The target is a Sel1 repeat family protein from Providencia: MIALSYPLNSIYKKYANKPSDPMAQFYLAEMYFEGKGVSKNYSRAIEWYIKSANQGYADAQLELGYLYYYGDVIKQDKDKASELFKKACLNGIEDYDELCAEWR

The starting design is a helical minibinder of 91 residues: MAEELRAMIRRLLFRARQIPGLKELRRILHKLHRAINKMSEEQIKKALDILKEIDEFLARVERGELTPEEIEEKIKQIRRDVEELMEEVAQ

The two are predicted to dock like this:
């Protein structure tokens, strides 16, 4: 039944072994946010998003931006969200590049 | 309902990142994600219906049920559905 959940623990260990790598930090944040391979923990997720975003990782900047934009698990701050969205665009976020044209 | 839409988009993005070749689908999901504050309640329901379609699509991709050509065709169809919704939102 649960073949889909098997690799998540291995994926978690893979990223946890590289705690300074901004991509690993981003995926650790995602796993804590969703409770995949670890127990859900928004505080830890946000800490990892911030570490990754501070290193210029565009996906982390984009996701942290969404959290500030909507205020779901962190106090809403649309100015900080806008700043993070702009940073993600400057760092070449592929998934968001169409929307980045709107900020030029 | 907007909270449900945001949560579902995050879950789908997480899954789509695990699968190579779904960059366009992730772009579509981000477009919906940014537009939520501009949507009416009816438009949120339409967006949720599109997300349910994406959820089923990803499940089929994860099970290996679709060829690359079928994947590309489905993503084009999803893009058209989202573009129609975004035109409604802009009105």

The site is mostly helical and mixes aromatic with acidic side chains. From the binder's first helix, R6, R10 and R17 form salt bridges among target D72, E63 and E30, while F14 rests against target E30, M31 and K36. From its second helix, K23, R26, R27 and K31 face an acidic stretch between target E94 and E98. Binder H30, H33, R34, I36 and N37 cover a patch built around target Y66, Y70, Y96 and W103. All structures and changes in binding here come from computation, not experiment.

The first candidate, H30N/R34K, scores far below the starting design. Binder H30 hydrogen-bonds to target Y66, and R34 lies against target Y66, Y96, L99 and W103. Once both are replaced, the binder cannot be placed reliably. The flat imidazole and guanidinium groups may suit this aromatic surface, but their contributions cannot be separated.

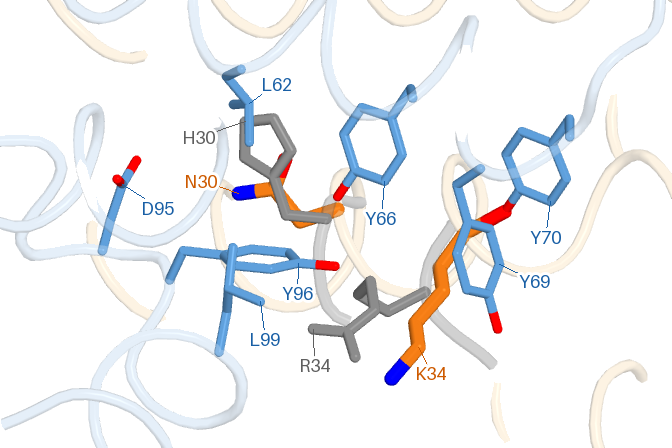
R34K and H30N near target Y66, Y96 and L99, with old side chains in gray, new ones in orange and target residues in blue. Each close-up shows one of several predicted models, with close polar atoms joined by dashes; a bond that most other predictions lack is treated as absent in the text.

R11E/R34E is predicted to be deleterious. Binder R11 only grazes target E34, whereas R34 is well engaged, and the variant has no dependable binding geometry. Two reversals from positive to negative charge plausibly cause repulsion at an acidic site.

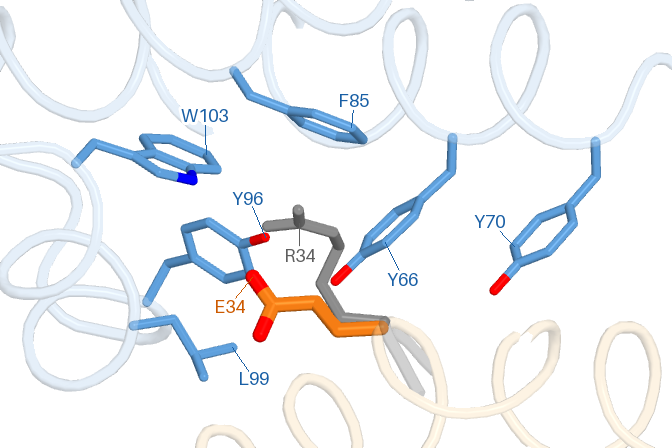
R34E, laid onto the earlier design's pose, near target Y66, Y96, L99 and W103.

With E3K/R34Y, the modelled interface improves. Binder Y34 keeps arginine's contacts with target Y66, L99 and W103, gives up Y96, and adds Y69, F85 and E102. It also hydrogen-bonds to W103 and, through its backbone, to Y70. Binder K3 brushes target D72, where E3 made no lasting contact, and binder K38 gains a salt bridge to target E102. A ring that both packs and hydrogen-bonds is an attractive explanation, though neither substitution is tested alone. This candidate becomes the current lead.

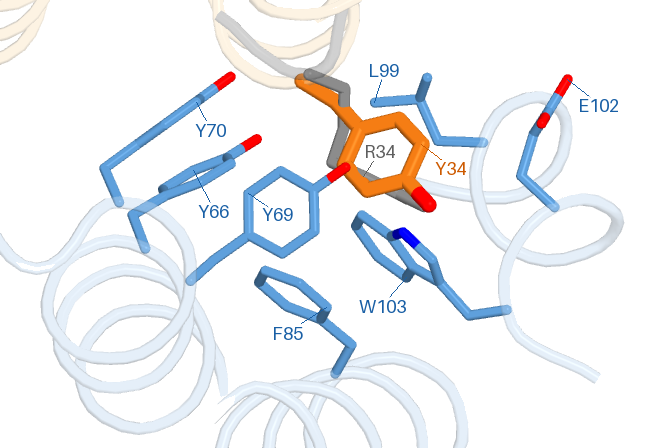
R34Y among target Y66, Y69, F85, L99, E102 and W103.

R27Q/K31L/A35L comes out behind the current lead in the prediction. Binder Q27 keeps a hydrogen bond to the backbone of target D95 but loses the one to E94. L31 still touches target L99 but cannot form lysine's salt bridge to E98, and L35 finds no stable partner. Removing two positive charges beside the acidic stretch is a likely cost.

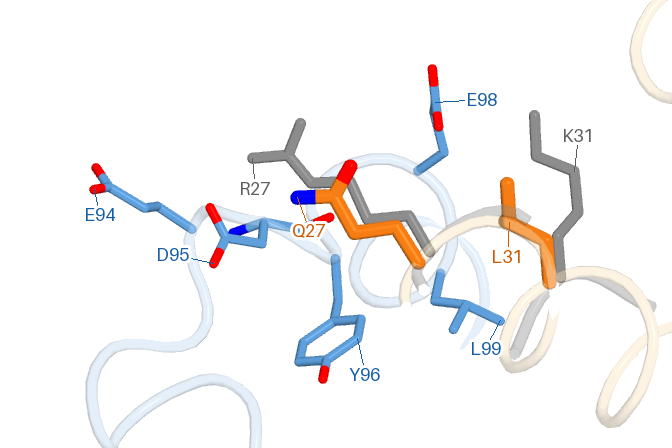
R27Q and K31L beside target E94, D95, E98 and L99.

R6I makes the design less likely to bind, by the model. Isoleucine preserves the contact with target Y70 but loses the salt bridge to D72, and binder Y34 loses touch with target F85. Binder K3 now pairs with D72, apparently without making up for the arginine.

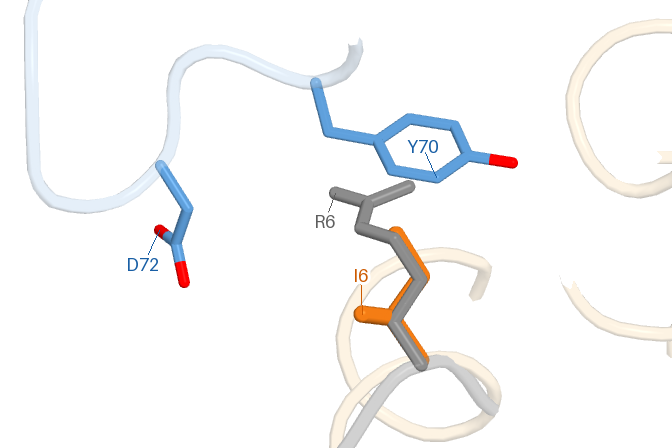
R6I beside target Y70 and D72.

The modelled interface deteriorates sharply with R10F. Binder R10 lies against target F33 and pairs with E63, while the variant yields no trustworthy arrangement. Phenylalanine could supply packing, but it offers no charge to the nearby carboxylates, which may explain the loss.

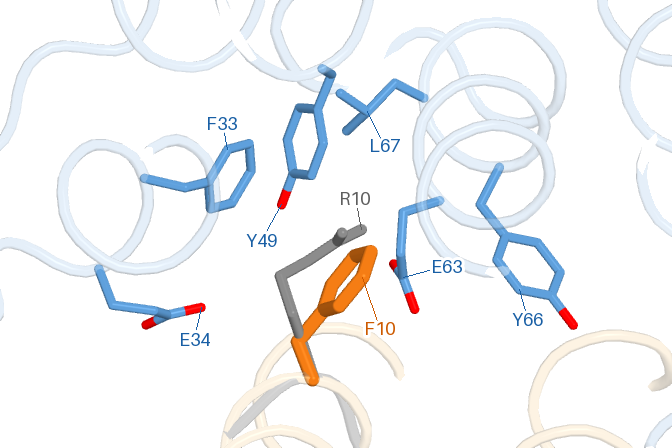
R10F, laid onto the earlier design's pose, near target F33, E34 and E63.

R27K/I36T/E83D scores above the current lead. Binder K27 stays against target D95 and exchanges arginine's hydrogen bonds to the target backbone for a salt bridge to D97. T36 hydrogen-bonds to target Y70, which isoleucine only pressed against, and D83 makes no regular contact. Binder K3, H30 and Y34 also gain packing with target D72, D95 and Y96, respectively. Either new polar interaction could contribute, and all three substitutions are carried forward.

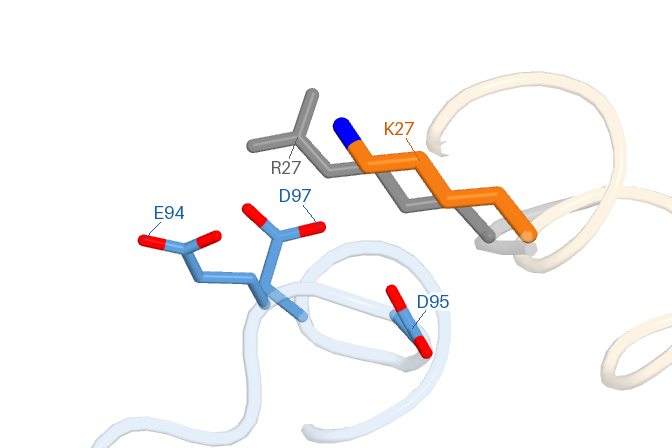
R27K beside target E94, D95 and D97.

R10F/I19L is predicted to be strongly deleterious. In the current lead, binder R10 touches target F33, while the loop residue I19 has no consistent partner. The variant's placement is too uncertain to read contacts from, but the result resembles that of R10F alone.

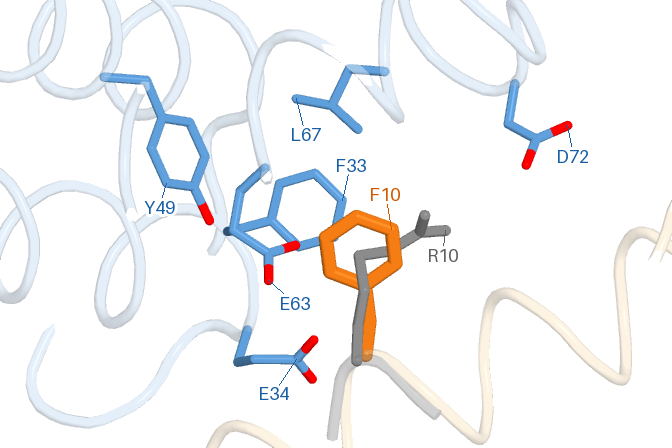
R10F near target F33, E34, E63 and D72.

R10F/K23E/R26I falls far behind in the prediction. Binder F10 retains the contact with target F33, but the salt bridges from K23 to target E94 and from R26 to target D95 disappear. E23 is left without a partner, I26 only skims target Y96, and binder H30 loses its hydrogen bond to target Y66. Poorer charge matching along the acidic loop probably adds to the cost of R10F.

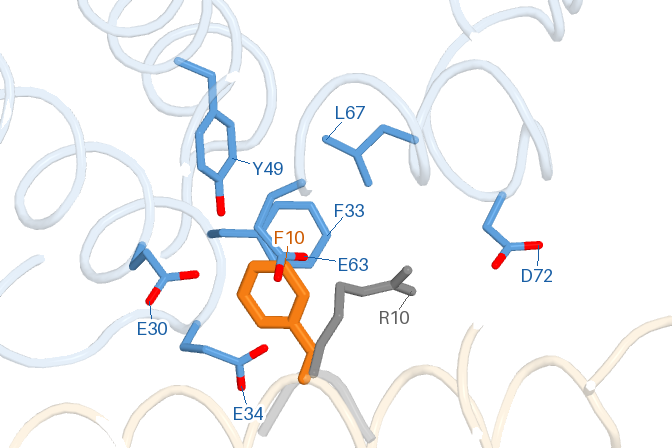
R10F among target E30, F33, E34 and E63.

K3D scores below the current lead. Binder K3 rests against target D72, whereas aspartate hardly reaches it, and binder Y34 loses contact with target Y96. Repulsion between the two aspartates is a reasonable inference.

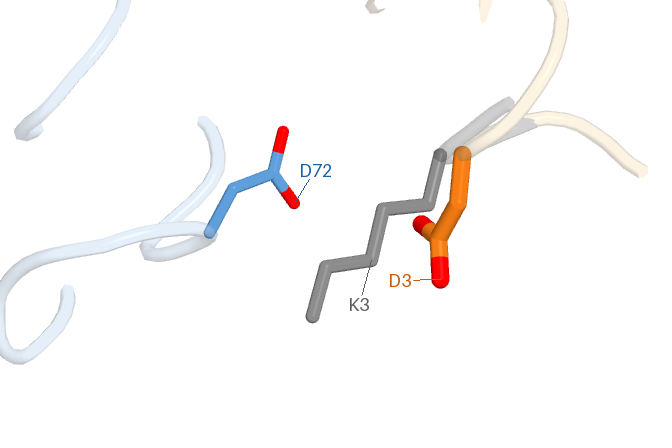
K3D beside target D72.

By the model, R10F/I19L/A35K is less likely to bind. Binder F10 touches target E30 and E34 as well as F33, L19 reaches target L4, and K35, like alanine, only grazes target Y70. More contacts need not help when they put a nonpolar ring against carboxylates. The penalty is smaller than for R10F/I19L, although the contacts of K35 do not explain why.

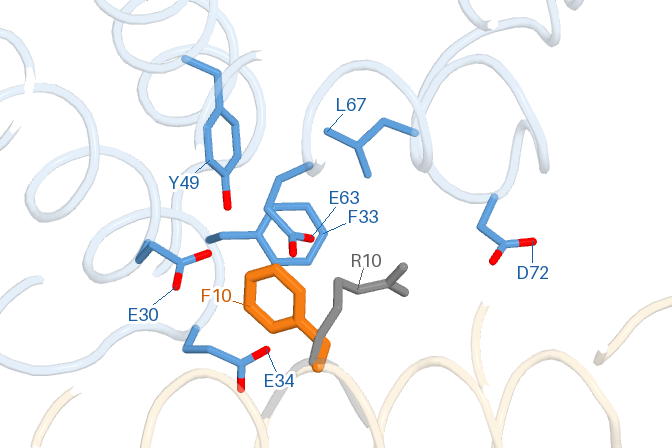
R10F with target E30, F33, E34 and L67.

K3R/R10H/Q18D is deleterious in the prediction. Binder R3 adds a salt bridge and a hydrogen bond to target D72, H10 hydrogen-bonds to target E30 and E34, and position 18 stays marginal. However, binder R17 loses its salt bridges to target E30 and E63. Losses at an unchanged residue, together with a less positive first helix, may outweigh the local gains.

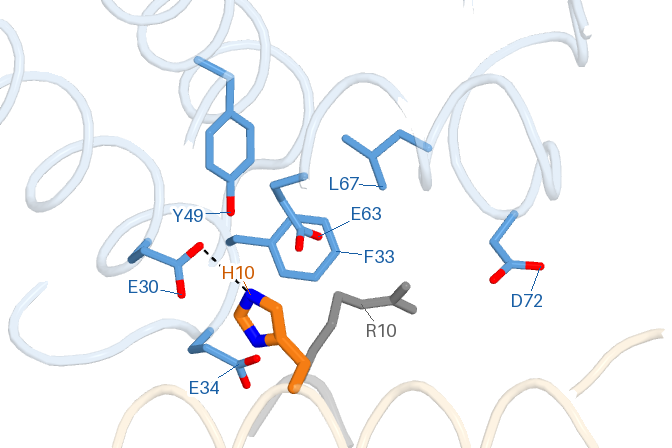
R10H near target E30, F33, E34 and E63.

H33M comes out ahead in the prediction and joins the current lead. Like histidine, methionine lies against target Y66 and keeps a backbone hydrogen bond to Y70, although it no longer packs against Y70. A flexible, nonpolar side chain may fit the Y66 ring better, but no new contact accounts for the gain.

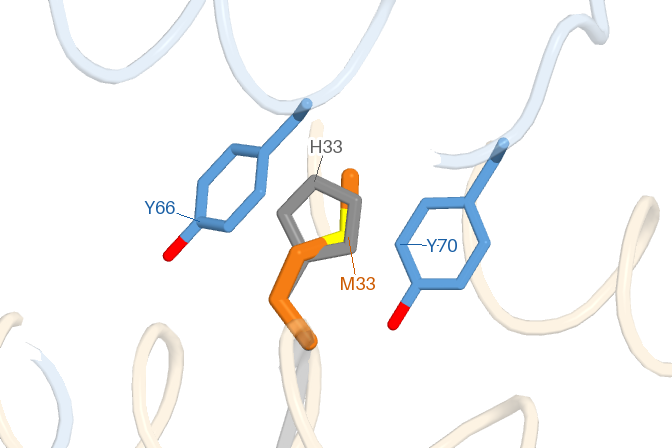
H33M beside target Y66 and Y70.

V61A is predicted to be beneficial and is also kept. In the binder's third helix, valine has no persistent contact with the target, and alanine only brushes target L4. The contacts leave this result unexplained.

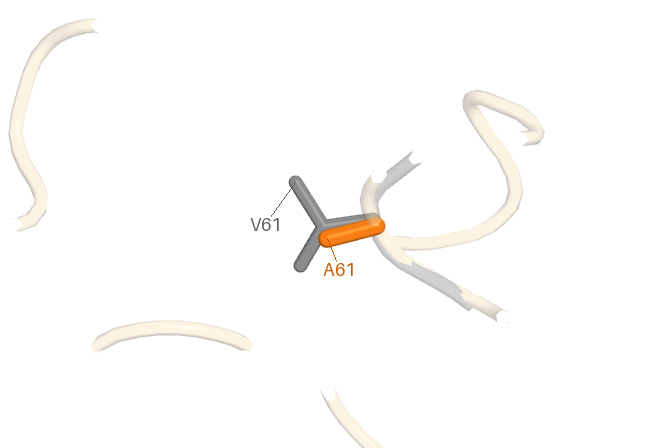
V61A, with no target residue close enough to be drawn.

With M33H/Y34R, the modelled interface deteriorates greatly. Both positions revert to their starting residues. Binder H33 regains packing against target Y70. R34 forms a salt bridge to target E102 but lacks tyrosine's contacts with Y69 and W103. Undoing H33M presumably explains part of the drop, and its size suggests that the ring at 34 is worth more than a charge there.

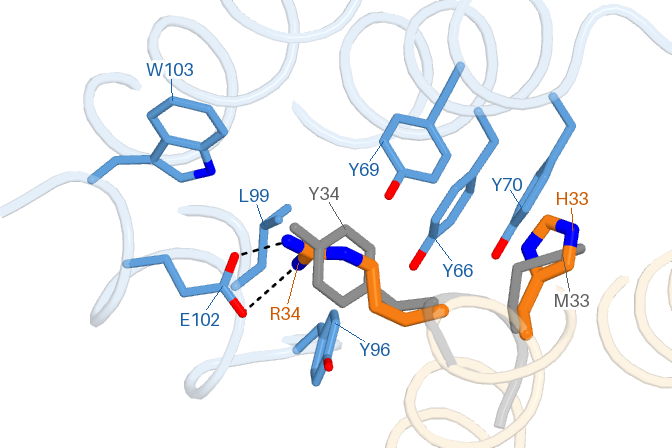
Y34R and M33H among target Y66, Y69, Y70, E102 and W103.

M33Q scores below the current lead. Glutamine keeps methionine's contacts and adds a hydrogen bond to target E63, but binder H30 loses both its packing and its hydrogen bond with target Y66. The new polar contact appears to come at a neighbour's expense.

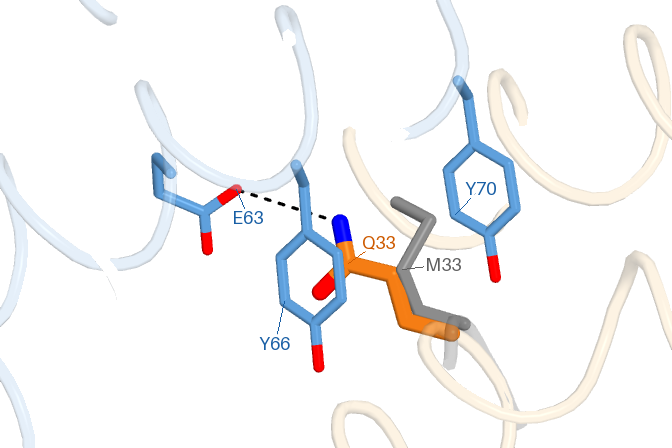
M33Q near target E63, Y66 and Y70.

The best design carries E3K/R27K/H33M/R34Y/I36T/V61A/E83D, has a confidently modelled interface and scores far above the start: MAKELRAMIRRLLFRARQIPGLKELRKILHKLMYATNKMSEEQIKKALDILKEIDEFLARAERGELTPEEIEEKIKQIRRDVDELMEEVAQ

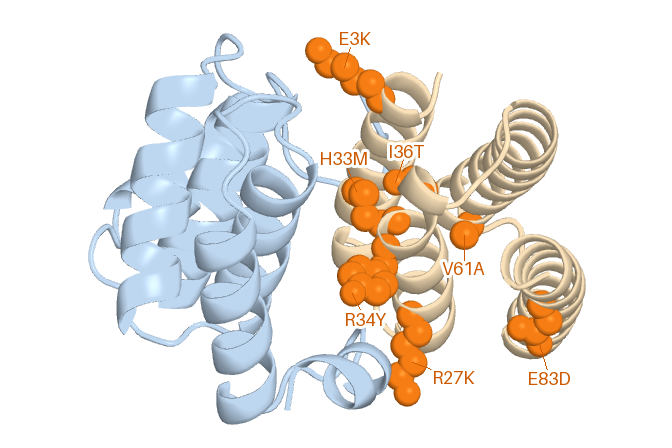
The whole final complex, with the target in pale blue, the binder in pale orange and side chains that differ from the start as orange spheres.

The predictions favor a binder that meets this target's acids with positive charge and its aromatic patch with close packing. On the binder's first helix, that means arginine at 6, 10 and 17, facing target D72, E63 and E30, and lysine rather than aspartate at 3. F14 packs alongside, though it is never varied. On the second helix, it means basic residues at 23, 26 and 27, facing target E94 and D95.

At the aromatic patch, the favored arrangement sets binder H30 and M33 against target Y66, binder Y34 among target Y69, Y96, L99, E102 and W103, and binder T36 and N37 at target Y70. Several of these preferences rest on combined substitutions or on contacts alone. The predictions discourage adding acids opposite the target's carboxylates, replacing salt-bridging residues with hydrophobic ones, especially phenylalanine at 10, and gaining a hydrogen bond at the cost of the contacts made by binder R17 or H30.